Reading a minibinder's interface with a thioesterase

The starting design is a 91-residue minibinder set against a thioesterase from Nonomuraea cavernae.

Starting design: MSRAEEEARRLYEVFKERFGDDYEVILMELRLSGYAETLAPAVEVRSKRTGRILGRIYFLDIGDDLAIDIEAHSEEFFEVAIAFLRSRGLI

Target: MVRFADIDSLGHVNNVRFFDYLEDARLGMLHIDPYKAGDAPFKSLVVARHEIDYRRPLGFRAEPVLVETWVTELRPVRFTLQYEIRDEDEVFVTATSVIVAYDVERAAPRRLTDDEVAYLRRFQAAG

Backbone model:
Amino acid sequence: MVRFADIDSLGHVNNVRFFDYLEDARLGMLHIDPYKAGDAPFKSLVVARHEIDYRRPLGFRAEPVLVETWVTELRPVRFTLQYEIRDEDEVFVTATSVIVAYDVERAAPRRLTDDEVAYLRRFQAAG
Amino acid sequence: MSRAEEEARRLYEVFKERFGDDYEVILMELRLSGYAETLAPAVEVRSKRTGRILGRIYFLDIGDDLAIDIEAHSEEFFEVAIAFLRSRGLI
């Protein structure tokens, strides 16, 4: 999933702002996009792990950056999202999220449904 | 008032009661990119001393259902959030 983010007027984007871009990408991919497309949306998900690597500073610029998000690992009860914030030349931020399907009533992980798996495979990287 | 807003407000009060003066509990509505002006109510708990986020919960209206996305960085935040969701029958 590719999304665009605008650079604010501060001269470069601070680390809190990168976190917001990554959250926009995640919530859009998992919840908003599928709902608007008429797909079966995810009900309860837990981000069990989230890691961000700030590789290069991102200075002020008129052109937006790309926020790319894809599935790198798909397991029966969890999956991994990989993120990059970049332009055509450079990667500014990389990140990963380990996301667990969760059954709130049981307070425990649950299996992903067939529909959820099918949706995630649309974004799965080769390998 | 949407169901997402109602549940976020209820959770906000639960977090305010549970987390003491060392924490700030923030009720917010976040604008989600790509789909224009979609707002997602969220509740965040943050350390006043360090600014560290203990966690955030988003409530998303998805038609007849409510989707819930939990990002927890502390076990206590997660336990309180799950107990709330169970008490409300949110699945």

The binder's fourth strand pairs through its backbone with the target strand carrying L45 and V47. Its sheet faces the target's helical residues F19, E23, R26, L27 and H31, while its second helix rests on target V46, Y102 and V104. Every structure and binding effect here is computed, and none is measured. Each mutant is compared with the parent, the best design so far.

1. What does I70→E do in the binder's fourth strand? Result: The modelled interface deteriorates. Binder I70 packs on target V46 and makes backbone hydrogen bonds with L45 and V47. The mutant cannot be placed reliably, so its contacts are unknown, but a charge probably suits this nonpolar spot badly.

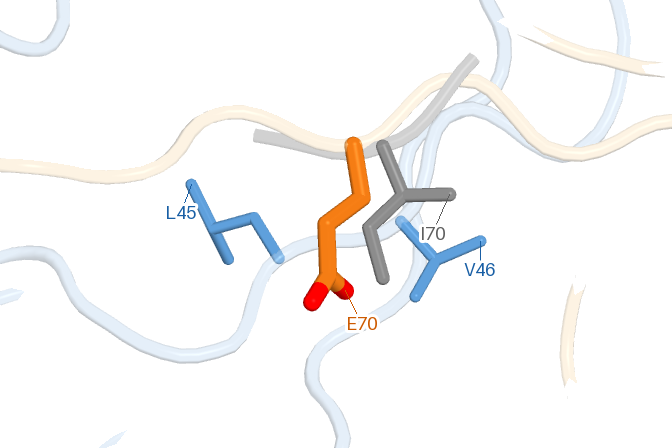
I70→E near target L45 and V46, with the old side chain gray, the new one orange and target residues blue. The close-ups each come from a single predicted structure, whose polar contacts are dashed; the text follows the consensus of the predictions, so the two can differ.

2. How does A67→F fare, earlier in that strand? Result: Computed binding goes up, and this mutant becomes the parent. Alanine only grazes target H31, F42 and K43, whereas phenylalanine packs on P41. Binder I62 also reaches target I32, though binder D65 loses its salt bridge to K43. The ring plausibly fills space that alanine leaves empty.

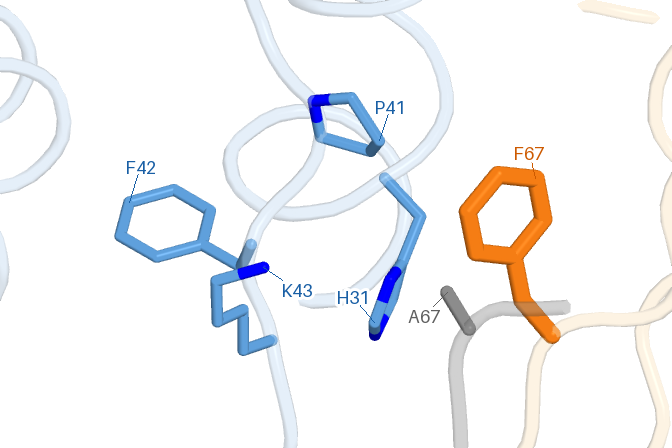
A67→F with target H31, P41, F42 and K43.

3. What follows from D69→L, also in the fourth strand? Result: This is a far poorer predicted binder. Binder D69 forms a salt bridge with target R26, hydrogen-bonds to H31 and packs on L27. No dependable pose emerges with leucine, which is similar in size but can make neither polar interaction.

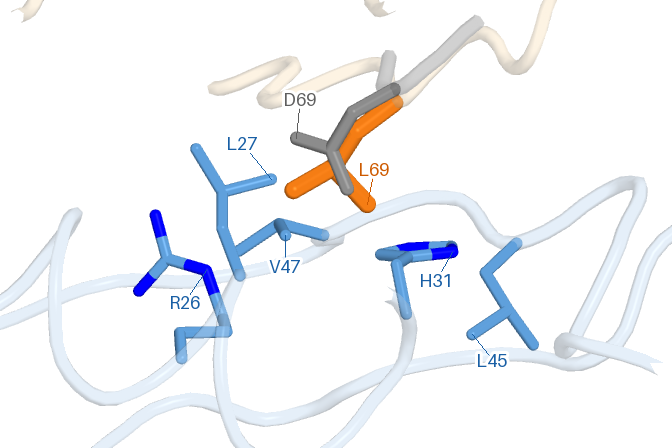
D69→L with target R26, L27, H31, L45 and V47.

4. What about R86→I in the binder's second helix? Result: The mutation is expected to hurt badly. Arginine hydrogen-bonds to the backbone of target V104, while isoleucine just packs on that residue. With target E105 next door, the loss of positive charge or reach may matter.

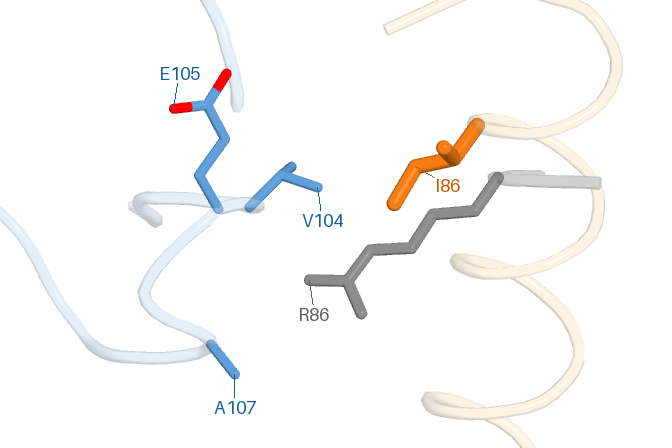
R86→I with target V104, E105 and A107.

5. How does that helix respond to F78→K? Result: Computed binding drops sharply. Binder F78 packs on target V46 and Y102, and the lysine mutant finds no convincing pose. A flexible, charged chain is probably a poor substitute for a ring on this hydrophobic patch.

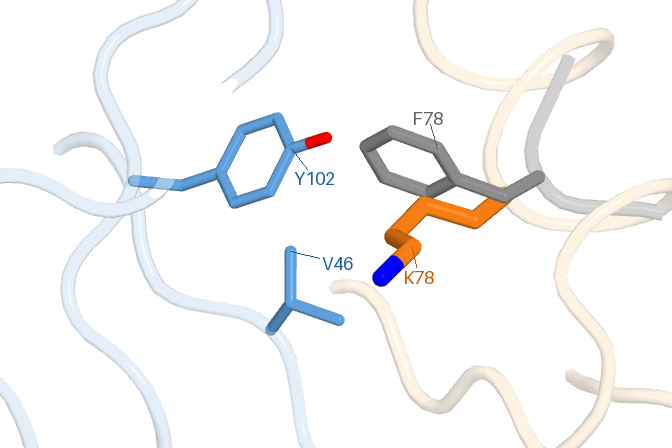
F78→K with target V46 and Y102.

6. What happens with S33→D, in the loop after the binder's first strand? Result: The mutant is a poorer predicted binder. In the parent, serine hydrogen-bonds to target R3 and D24. Aspartate merely brushes D24, and binder L32 slips off target L27. Repulsion between the acids is a likely cause.

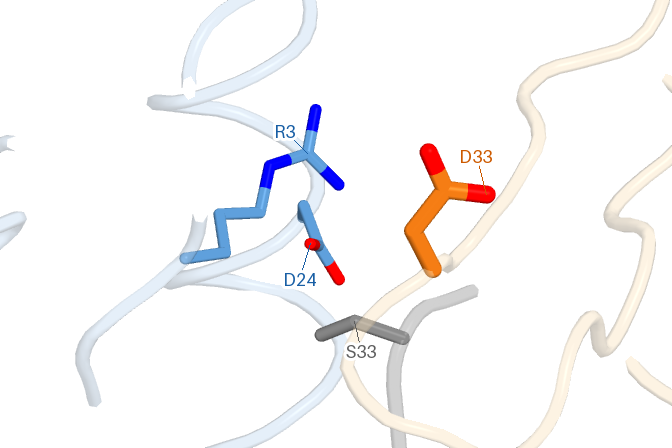
S33→D with target R3 and D24.

7. Where does L30→Y, in the first strand, lead? Result: The modelled interface deteriorates severely. Binder L30 packs against target D20 and E23. Tyrosine may be too bulky to lie against this helix, but without a trustworthy pose that remains a guess.

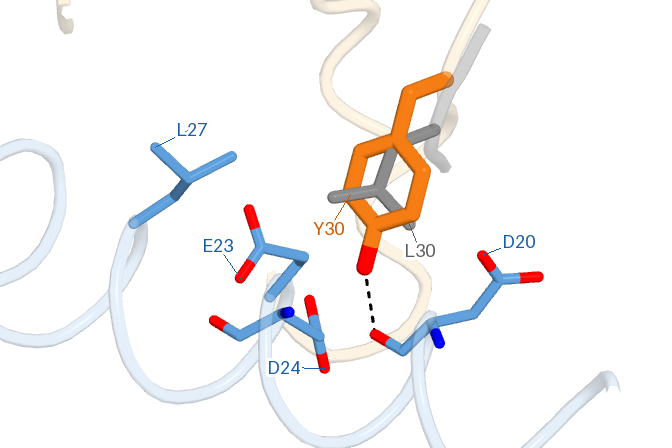
L30→Y with target D20, E23, D24 and L27.

8. What does E71→Y bring to the fourth strand? Result: Computed binding goes down. Binder E71 packs on target V47 and H50 and hydrogen-bonds to H50, but sits near the like-charged E23. Tyrosine removes that charge and packs on F19, V47 and H50, while binder H73 loses its hydrogen bond to the backbone of target A48. The contacts do not clearly explain the decline, though the ring may crowd the site.

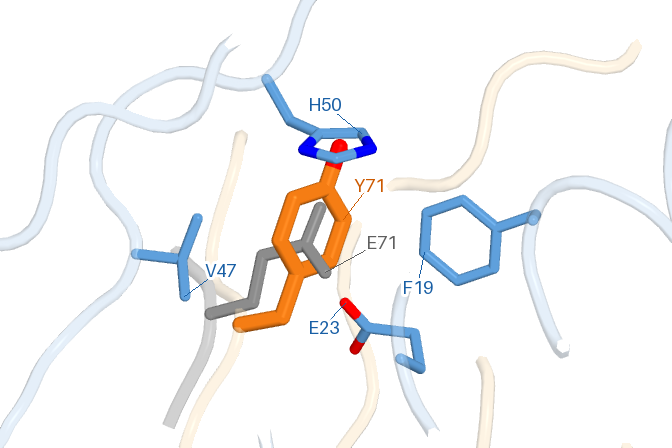
E71→Y with target F19, E23, V47 and H50.

9. Back at binder position 67, what is the effect of F67→S? Result: It is expected to hurt. Serine gains a hydrogen bond to target H31 but gives up the packing on P41. Both small residues tried here trail phenylalanine, suggesting that nonpolar bulk is what counts.

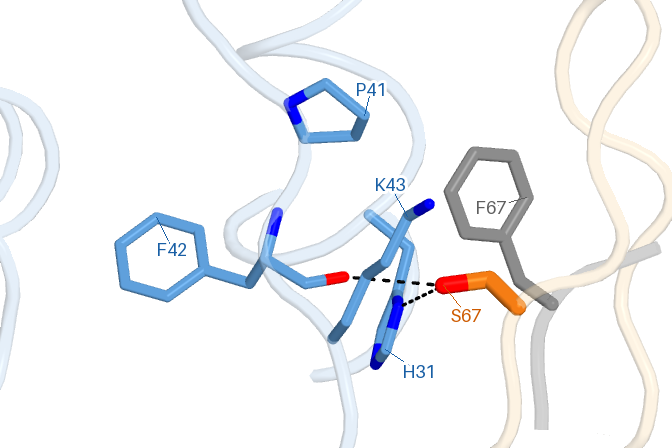
F67→S with target H31, P41, F42 and K43.

10. And E71→V in the fourth strand? Result: The modelled interface improves greatly, making this the new parent. Valine keeps the packing on target V47 and removes the acid beside E23, and binder R56 gains a salt bridge with target D20. The hydrogen bonds from binder positions 71 and 73 go, apparently at a bearable cost. Since tyrosine also removes the charge, valine's compact, strand-friendly shape probably matters too.

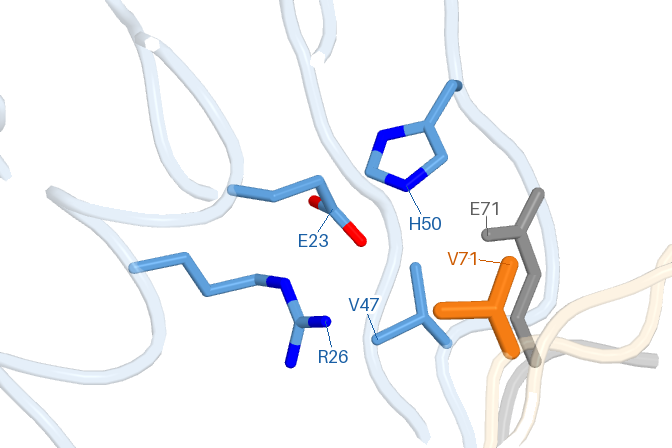
E71→V with target E23, R26, V47 and H50.

11. What comes of D65→K, a charge reversal early in that strand? Result: Computed binding is essentially unchanged, so the parent stays. Aspartate hardly reaches target Y35, and lysine makes no lasting contact. The salt bridge from binder R56 to target D20 also disappears, with no evident penalty. Position 65 seems peripheral in this parent.

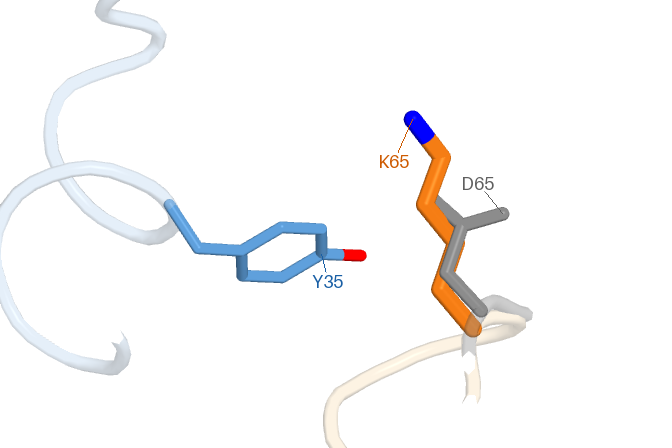
D65→K with target Y35.

12. How does G34→K play out in the loop after the first strand? Result: This is a better predicted binder, and it takes over as parent. Glycine offers only a backbone hydrogen bond to target K36. Lysine keeps it, packs on target G28, I32 and D33, and forms a salt bridge with that D33. Its hydrocarbon stem and charged tip both appear useful.

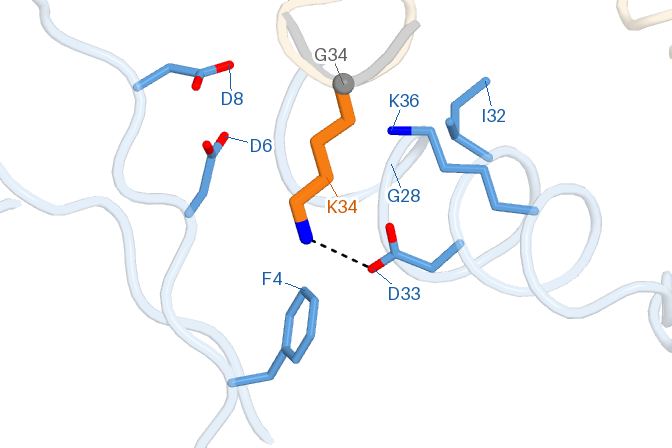
G34→K with target G28, I32, D33 and K36 among the residues drawn.

13. What does L60→V change in the binder's third strand? Result: The modelled interface deteriorates. Leucine packs on target L27 and H31, whereas valine holds no consistent contact, and binder I53 leaves target F19. Valine is presumably too short to span the gap.

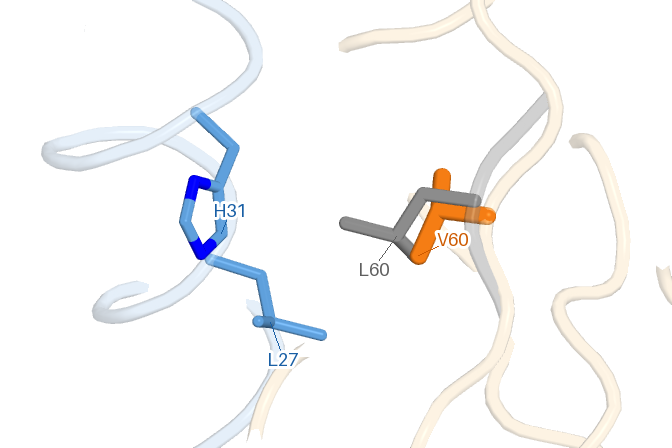
L60→V with target L27 and H31.

14. What about A72→V, where the strands pair? Result: Computed binding falls. Valine retains the backbone pairing with target V47 and adds packing on V46, but binder I70 loses V46 and binder H73 loses target H50. The larger side chain seems to displace its neighbours.

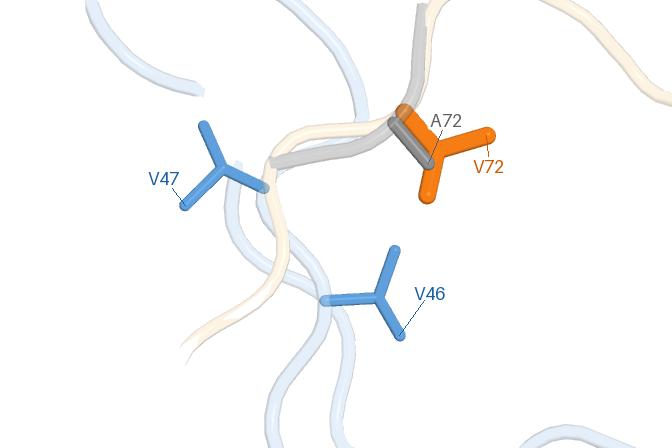
A72→V with target V46 and V47.

15. How does R86→K compare in the second helix? Result: It is expected neither to help nor to hurt, and is not carried forward. Lysine still packs on target V104 but lacks arginine's hydrogen bond to its backbone. Isoleucine lacks it too and fares far worse, so length or positive charge probably matters more than that bond.

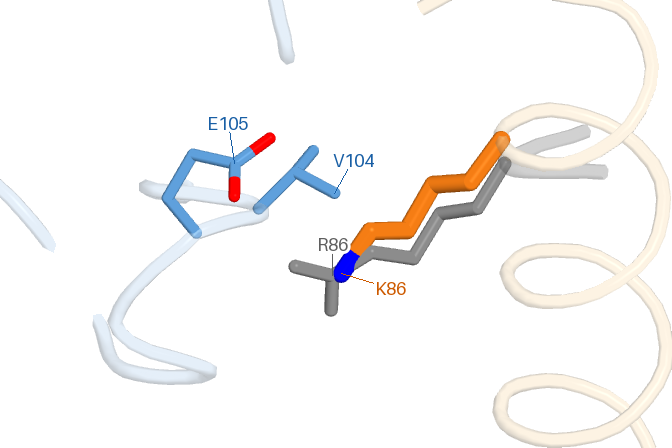
R86→K with target V104 and E105.

16. What does D69→E do in the fourth strand? Result: Computed binding goes down steeply. Glutamate preserves the salt bridge to target R26 and the hydrogen bond to H31, but brings its charge close to target E23. Binder K34 also loses its hold on target G28, I32 and K36. The extra methylene likely misplaces the charge and shifts the fit.

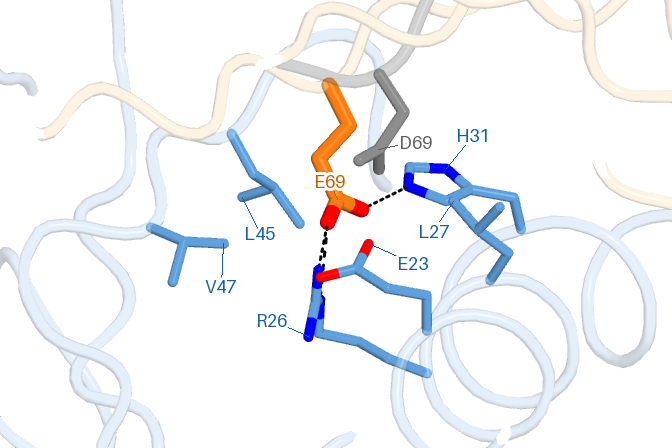
D69→E with target E23, R26, L27, H31, L45 and V47.

The best design carries A67→F, E71→V and G34→K. It is a far better predicted binder than the start, with a confidently modelled interface in which binder F67 now rests on target A40.

Final design: MSRAEEEARRLYEVFKERFGDDYEVILMELRLSKYAETLAPAVEVRSKRTGRILGRIYFLDIGDDLFIDIVAHSEEFFEVAIAFLRSRGLI

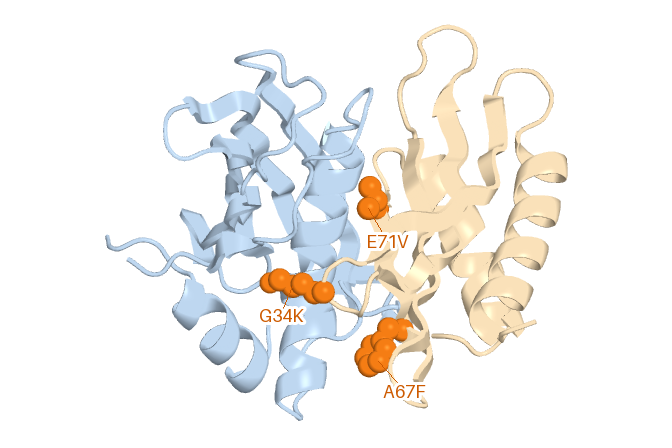
The final complex, with the target pale blue, the binder pale orange and side chains that differ from the start as orange spheres.

For this target, the predictions favor a binder strand paired at target V47, with closely fitted side chains. Along it, that means an aromatic ring at 67, aspartate at 69 for target R26 and H31, isoleucine at 70 on target V46, compact valine at 71 and small alanine at 72. Around that strand, they favor binder leucines at 30 and 60 against the target helix, and phenylalanine at 78 on target V46 and Y102. At the edges, they prefer serine at 33 by target D24, lysine at 34 by target D33, and a long basic residue at 86 by target V104.

The predictions argue against acids crowding target E23 or D24, charges on the V46 patch, extra bulk at binder 30 or 72, a large ring at 71, and smaller side chains at 60 or 67.